Side-chain swaps in a minibinder for a DUF1320 domain-containing protein

A helix-borne tryptophan, with two isoleucines nearby and charged residues around them, marks the binding site on this DUF1320 domain-containing protein. The binder is a 64-residue helical miniprotein. All structures and binding effects here, however believable, are computed rather than measured.

Target: MTDRKYLPTLSELVDRLSIVQLKEVFISDHKEEYAQEISDIVHDIDAILSDENIILDGNTIRAIIVLSQMNLHIWHNESNYRKGIKDGNNLELTHGLNGIRNTAKNKIQETAGGRKDYKIDCLAAEFKDWDISWSA

Starting binder: SEEEEEEELRDDMYKFMEEKSDELTDENLEKIAEEFLELVEKYVDEDDFFENYLDFFDLVDYYR

Folding the sequences together gives this model.
């Protein structure tokens, strides 16, 4: 057993998987490194699900989809901003989407039940144009 | 080491945002975001900024 200070939680691994998947697709360099990182993350997710007997229900799968959509939307918004495609609200949009991303991560982590060091609730989690029916 | 650089980057990010905490207004966020990314560039290649860019917004909410 490796003597590490802490290991990534399920929600952290899912979030990282979503991000590295974007890097593999959209960044022209280092594709072999990104593919290897994806393989390692998938392995570790499988290990957590098996070792802790976690069953992903539909609402958790839905939260994973929302998380991935938020990361993609933020990625696209930032890519446009850096290319000079600016509409004056890019930063506000990314800020709000990041709040929704964190809410989705918390929903995923609730299923895993792991350690209590979830991210601090962010005021931006209530981005007003993005009503999501989490409690349904 | 890589672990030491990650810890140093995290400490620098928190220190920078704490020093800017009184300036985290909507008017200033774009300028402060650019300064924050310049800090991150000392540790991380530009193609790998994405996670730290998200950290900026988490820290805005933390210190604001």
């Amino acid at each position: 057993m490796t003597d590490r200070k802490y290991l990534p939680t399920l929600s952290e691994l899912v979030d990282r998987l979503s991000i590295v998947q974007l890097k593999e697709v959209f960044i022209s360099d280092h594709k072999e490194e990104y593919a290897q990182e994806i393989s390692d993350i998938v392995h570790d997710i499988d290990a957590i699900l098996s070792d802790e007997n976690i069953i992903l229900d539909g609402n958790t799968i839905r939260a994973i989809i929302v998380l991935s959509q938020m990361n993609l939307h933020i990625w696209h918004n930032e890519s446009n901003y850096r290319k000079g495609i600016k509409d004056g609200n890019n930063l506000e949009l990314t800020h709000g989407l990041n709040g929704i991303r964190n809410t989705a991560k918390n929903k995923i982590q609730e299923t895993a039940g792991g350690r209590k060091d979830y991210k601090i609730d962010c005021l931006a989690a209530e981005f007003k144009d993005w009503d999501i029916s989490w409690s349904a | 080491s890589e672990e030491e650089e990650e810890e140093e980057l995290r400490d620098d990010m928190y220190k920078f945002m704490e020093e800017k905490s009184d300036e985290l207004t909507d008017e200033n966020l774009e300028k402060i975001a650019e300064e924050f990314l310049e800090l991150v560039e000392k540790y991380v290649d530009e193609d790998d900024f994405f996670e730290n860019y998200l950290d900026f917004f988490d820290l805005v909410d933390y210190y604001r």

Each candidate is made from, and compared with, the best design so far, called the template. Swaps are always in the binder.

1. Problem: What follows from changing E to K at position 19, in helix 1? Solution: The swap is predicted to be neutral. Neither side chain holds a contact with the target, which may be why reversing the charge matters little. Binder Y53 picks up packing against target I74, but the template stays.

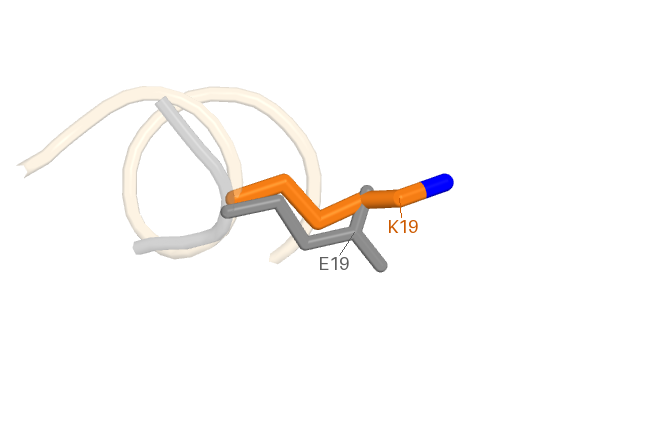
E to K at position 19, with no target residue near enough to draw; close-ups show old side chains in gray, new ones in orange and target residues in blue. Throughout, dashed lines are the polar contacts of just the one model drawn; some don't hold up in repeat predictions, and the text doesn't count them.

2. Problem: How does Y to K at position 62, in helix 3, fare? Solution: The score is essentially unchanged, so the template stands. Neither ring nor amine engages the target steadily.

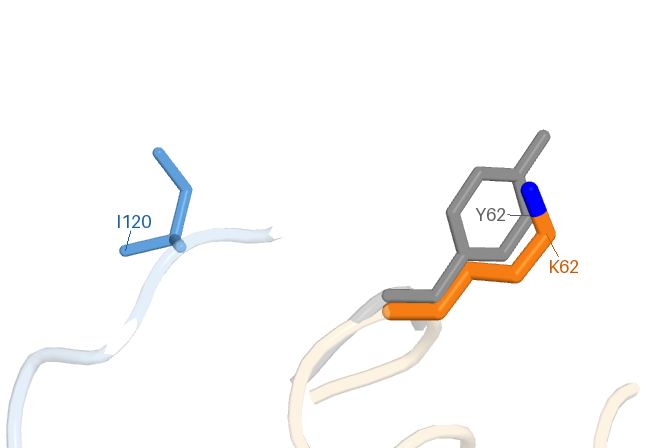
Y to K at position 62, with target I120.

3. Problem: What is the effect of E to Q at loop position 46? Solution: It is predicted to be neutral and is not kept. E46 forms a salt bridge with target R82, whereas the uncharged glutamine only grazes it. That ion pair apparently contributes little.

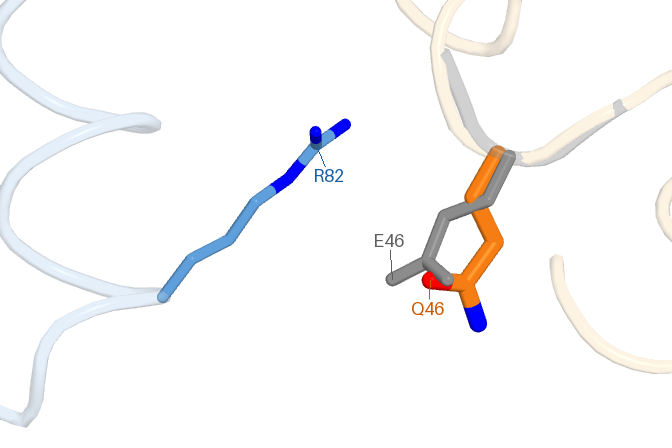
E to Q at position 46, with target R82.

4. Problem: What happens with L to Y at position 54, in helix 3? Solution: This is predicted to destabilize the complex and is dropped. L54 lies against target I74 and R101. Tyrosine may be too large for that space, though the candidate has no reliable pose to show it.

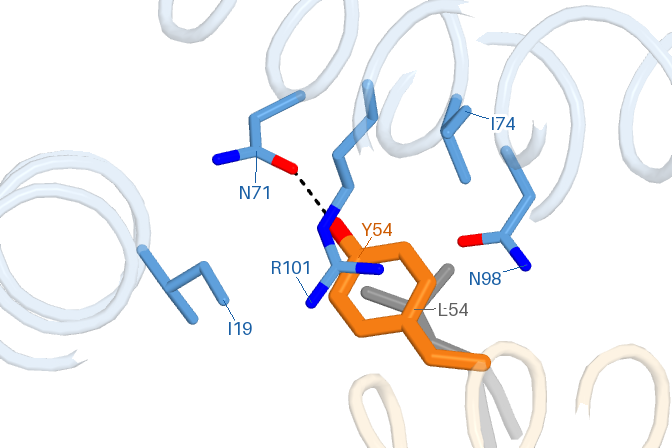
L to Y at position 54, with target I19, N71, I74, N98 and R101.

5. Problem: What comes of combining E to L at position 5 and E to K at position 8, both in helix 1, with A to L at position 33, in helix 2? Solution: The trio is a predicted gain and becomes the template. Positions 5 and 8 make no lasting target contact before or after. A33 hardly reaches target L91, but leucine packs against both L91 and Y81. Binder Y53 also gains packing on target I74 and a hydrogen bond to T94. Added nonpolar contact is a plausible cause, but no single swap can take the credit.

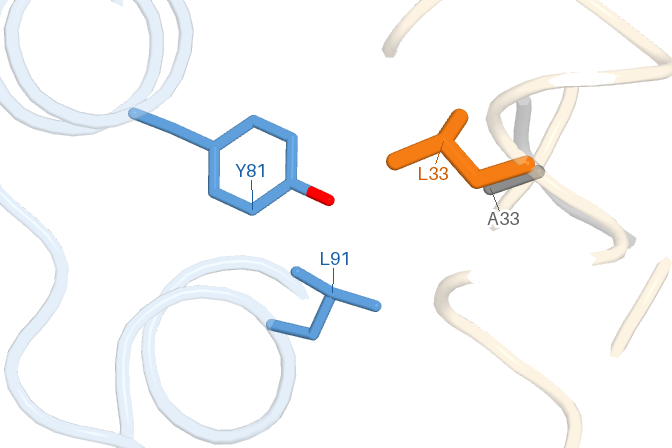
A to L at position 33, with target Y81 and L91.

6. Problem: How does the binder respond to D to L at loop position 48, together with E to K at position 51 and Y to M at position 62 in helix 3? Solution: The candidate is far inferior by the score and is discarded. In the template, D48 pairs with target K23 and hydrogen-bonds to target Y34, while E51 pairs with target R16 and K23 and rests on I19. Position 62 has no steady partner. Removing two acids and adding a lysine beside basic residues could explain the result, but the new pose is uncertain and the swaps cannot be separated.

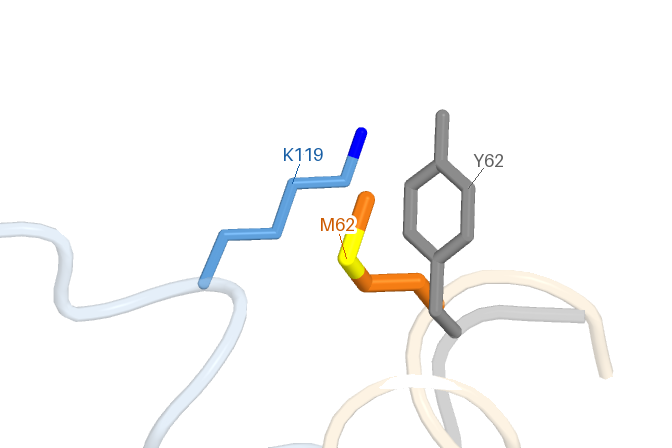
Y to M at position 62, with target K119.

7. Problem: What does N to P at position 52, early in helix 3, do? Solution: It is predicted to be beneficial and joins the template. Neither residue has a steady target contact, and binder E51 loses its packing on target I19, so the contacts do not explain it. Proline may help by stiffening the start of the helix.

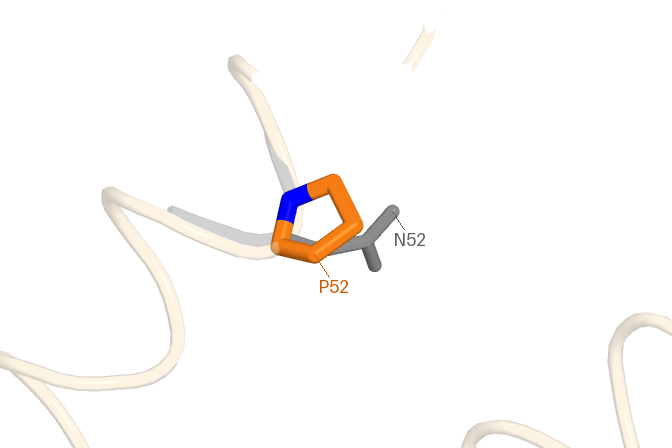
N to P at position 52, with no target residue near enough to draw.

8. Problem: On this template, what does Y to K at position 62 bring? Solution: The prediction is again neutral, and tyrosine stays. Both side chains still lack a regular partner on the target.

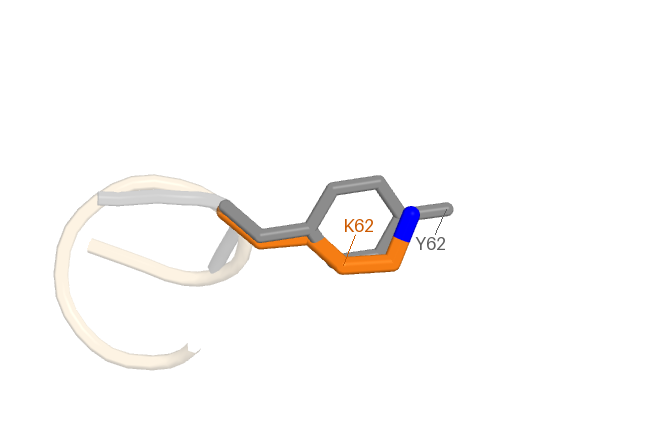
Y to K at position 62, with no target residue near enough to draw.

9. Problem: And E to K at position 19, on the same template? Solution: It scores about level and is not adopted. Position 19 remains out of contact, and new packing of binder F50 against target N71 brings no evident advantage.

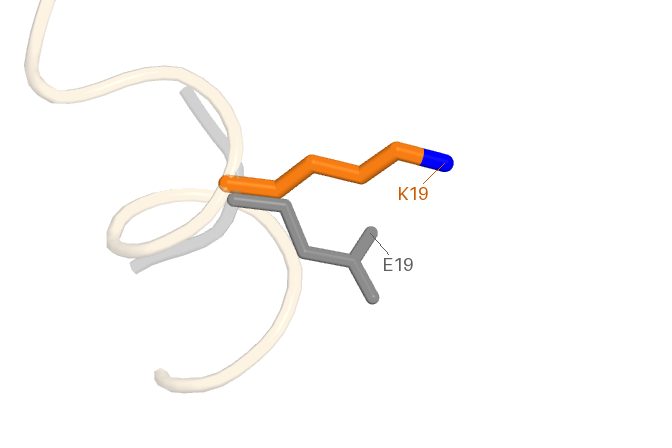
E to K at position 19, with no target residue near enough to draw.

10. Problem: What results from E to D at position 34, in helix 2? Solution: The swap is predicted to stabilize the complex and is carried forward. Both acids hydrogen-bond to target Y81 and form a salt bridge with K86. With aspartate, Y81 also gains a hydrogen bond to the backbone of binder E30 and packing from binder L37, while binder F57 leaves target L91. The shorter side chain may let helix 2 settle closer to Y81.

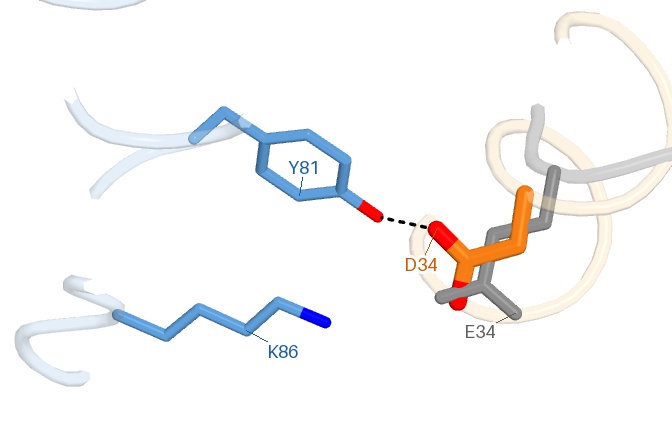
E to D at position 34, with target Y81 and K86.

11. Problem: How does L to F at position 54 compare? Solution: It is a large predicted loss, so leucine stays. Phenylalanine keeps the contacts with target I74 and R101 and adds I19 and N71, but binder E46 loses its salt bridge to target R82. More contact need not mean a better fit: as with tyrosine, the ring probably crowds this spot.

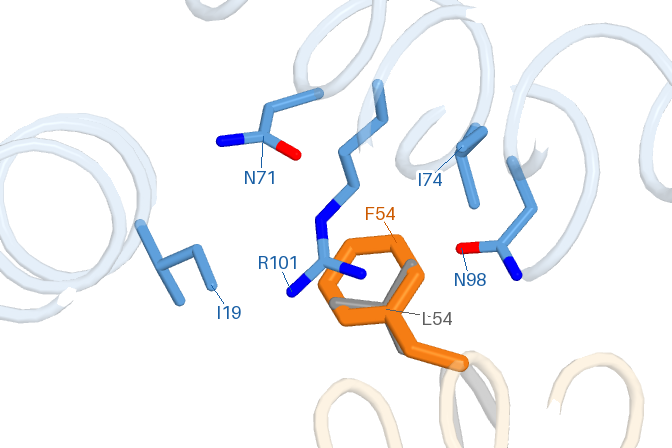
L to F at position 54, with target I19, N71, I74, N98 and R101.

12. Problem: What follows from D to W at position 34? Solution: This is predicted to be strongly deleterious and is set aside. The aspartate's bonds to target Y81 and K86 disappear, and tryptophan merely brushes R82 and K86. Y81 also loses the binder's E30 backbone bond and L37 packing. The position seems to need a compact acid.

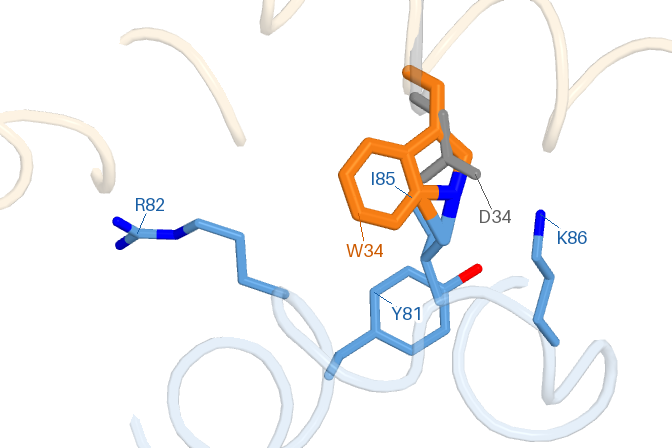
D to W at position 34, with target Y81, R82, I85 and K86.

13. Problem: What is the effect of Y to K at position 53, in helix 3? Solution: The candidate is inferior by the score, and the template holds. Y53 packs against target I74, E78 and T94; lysine keeps only E78, adding a salt bridge to it. Binder E30 and L33 also stop packing on target Y81. The ion pair and a few new contacts elsewhere apparently cannot replace the ring's broad surface.

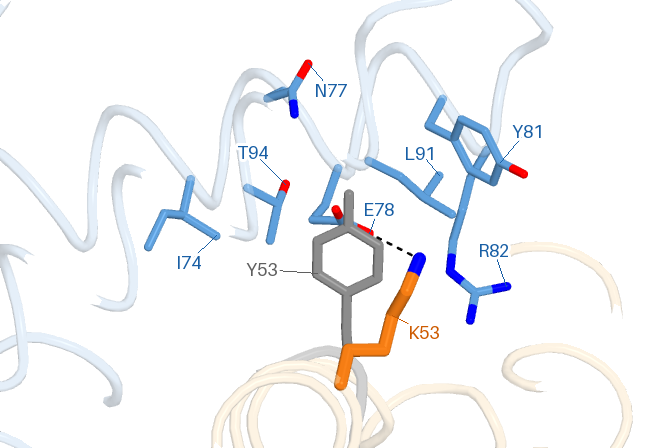
Y to K at position 53, with target I74, E78 and T94 among the residues drawn.

14. Problem: What happens with D to W at loop position 47? Solution: A loss is predicted, and the swap is dropped. D47 rests against target I27, whereas tryptophan finds no stable contact, perhaps being too bulky to sit there. Binder F50 and F57 gain contacts with target N71 and L91, respectively, without making up the difference.

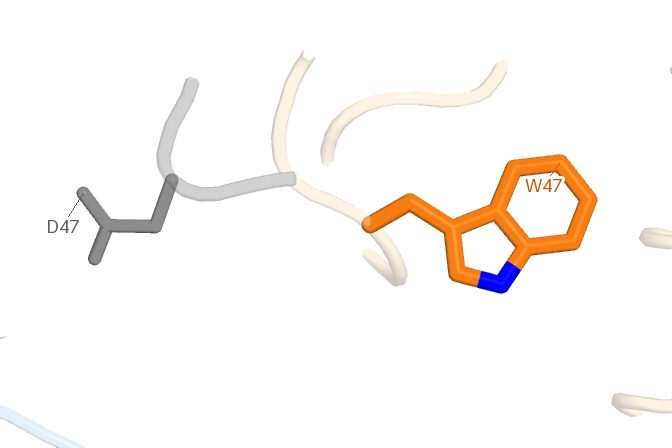
D to W at position 47, with the old binder laid onto the new pose and no target residue near enough to draw.

15. Problem: How does L to R at position 33 fare? Solution: It is predicted to destabilize the complex greatly, so L33 remains. Arginine still touches target L91 and adds a salt bridge to E78 and a hydrogen bond to N90. However, it gives up target Y81, which also loses its contacts with binder E30 and L37. Close packing around that ring appears to be worth more than the new polar bonds.

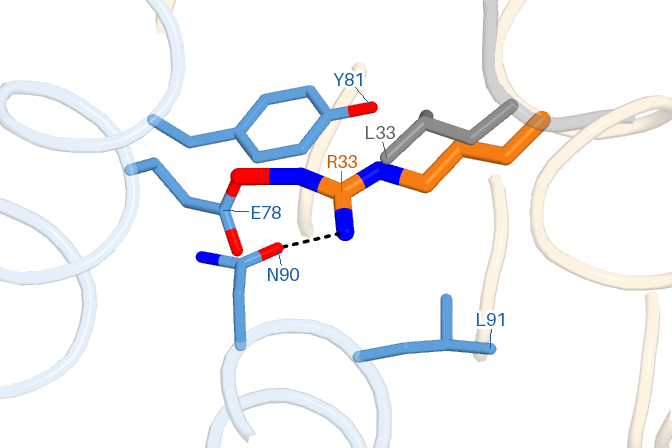
L to R at position 33, with target E78, Y81, N90 and L91.

16. Problem: What does D to E at position 47 do? Solution: It is predicted to be neutral, and the template is unchanged. Glutamate preserves the packing on target I27 and adds a hydrogen bond to H30, with no clear benefit. Either acid seems to fit.

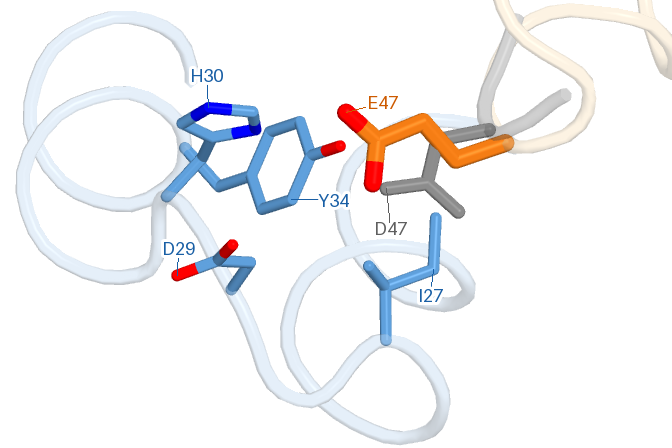
D to E at position 47, with target I27, D29, H30 and Y34.

The best design is candidate 10, which carries L5, K8, L33, D34 and P52. It is far superior to the start by the score, and its interface is predicted with confidence.

Final binder: SEEELEEKLRDDMYKFMEEKSDELTDENLEKILDEFLELVEKYVDEDDFFEPYLDFFDLVDYYR

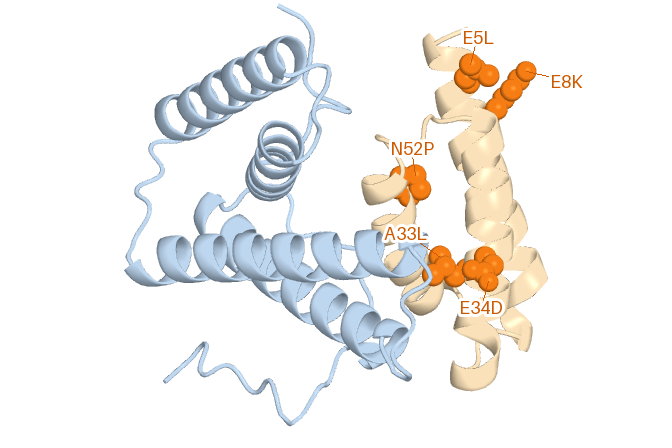
The final complex, with the target in pale blue, the binder in pale orange and side chains that differ from the start as orange spheres.

For this target, the predictions favor a helix 2 that surrounds target Y81 with binder E30, L33 and L37, plus a short acid at 34 that also reaches target K86. In helix 3 they favor tyrosine at 53 and leucine at 54, both against target I74, with proline at 52. Binder F50 covers target I19, I74 and W75, and binder F57, D58 and D61 meet the stretch from target T94 to N102, though these four positions are never varied. Acids at binder 48 and 51 suit the target's basic R16 and K23 patch, on the evidence of their contacts and one combined candidate. Either acid serves at 47, and the swaps made singly at 19, 46 and 62 matter little. The predictions argue against aromatic rings at 54, tryptophan at 34 or 47, and trading the packing at 33 or 53 for a salt bridge to target E78.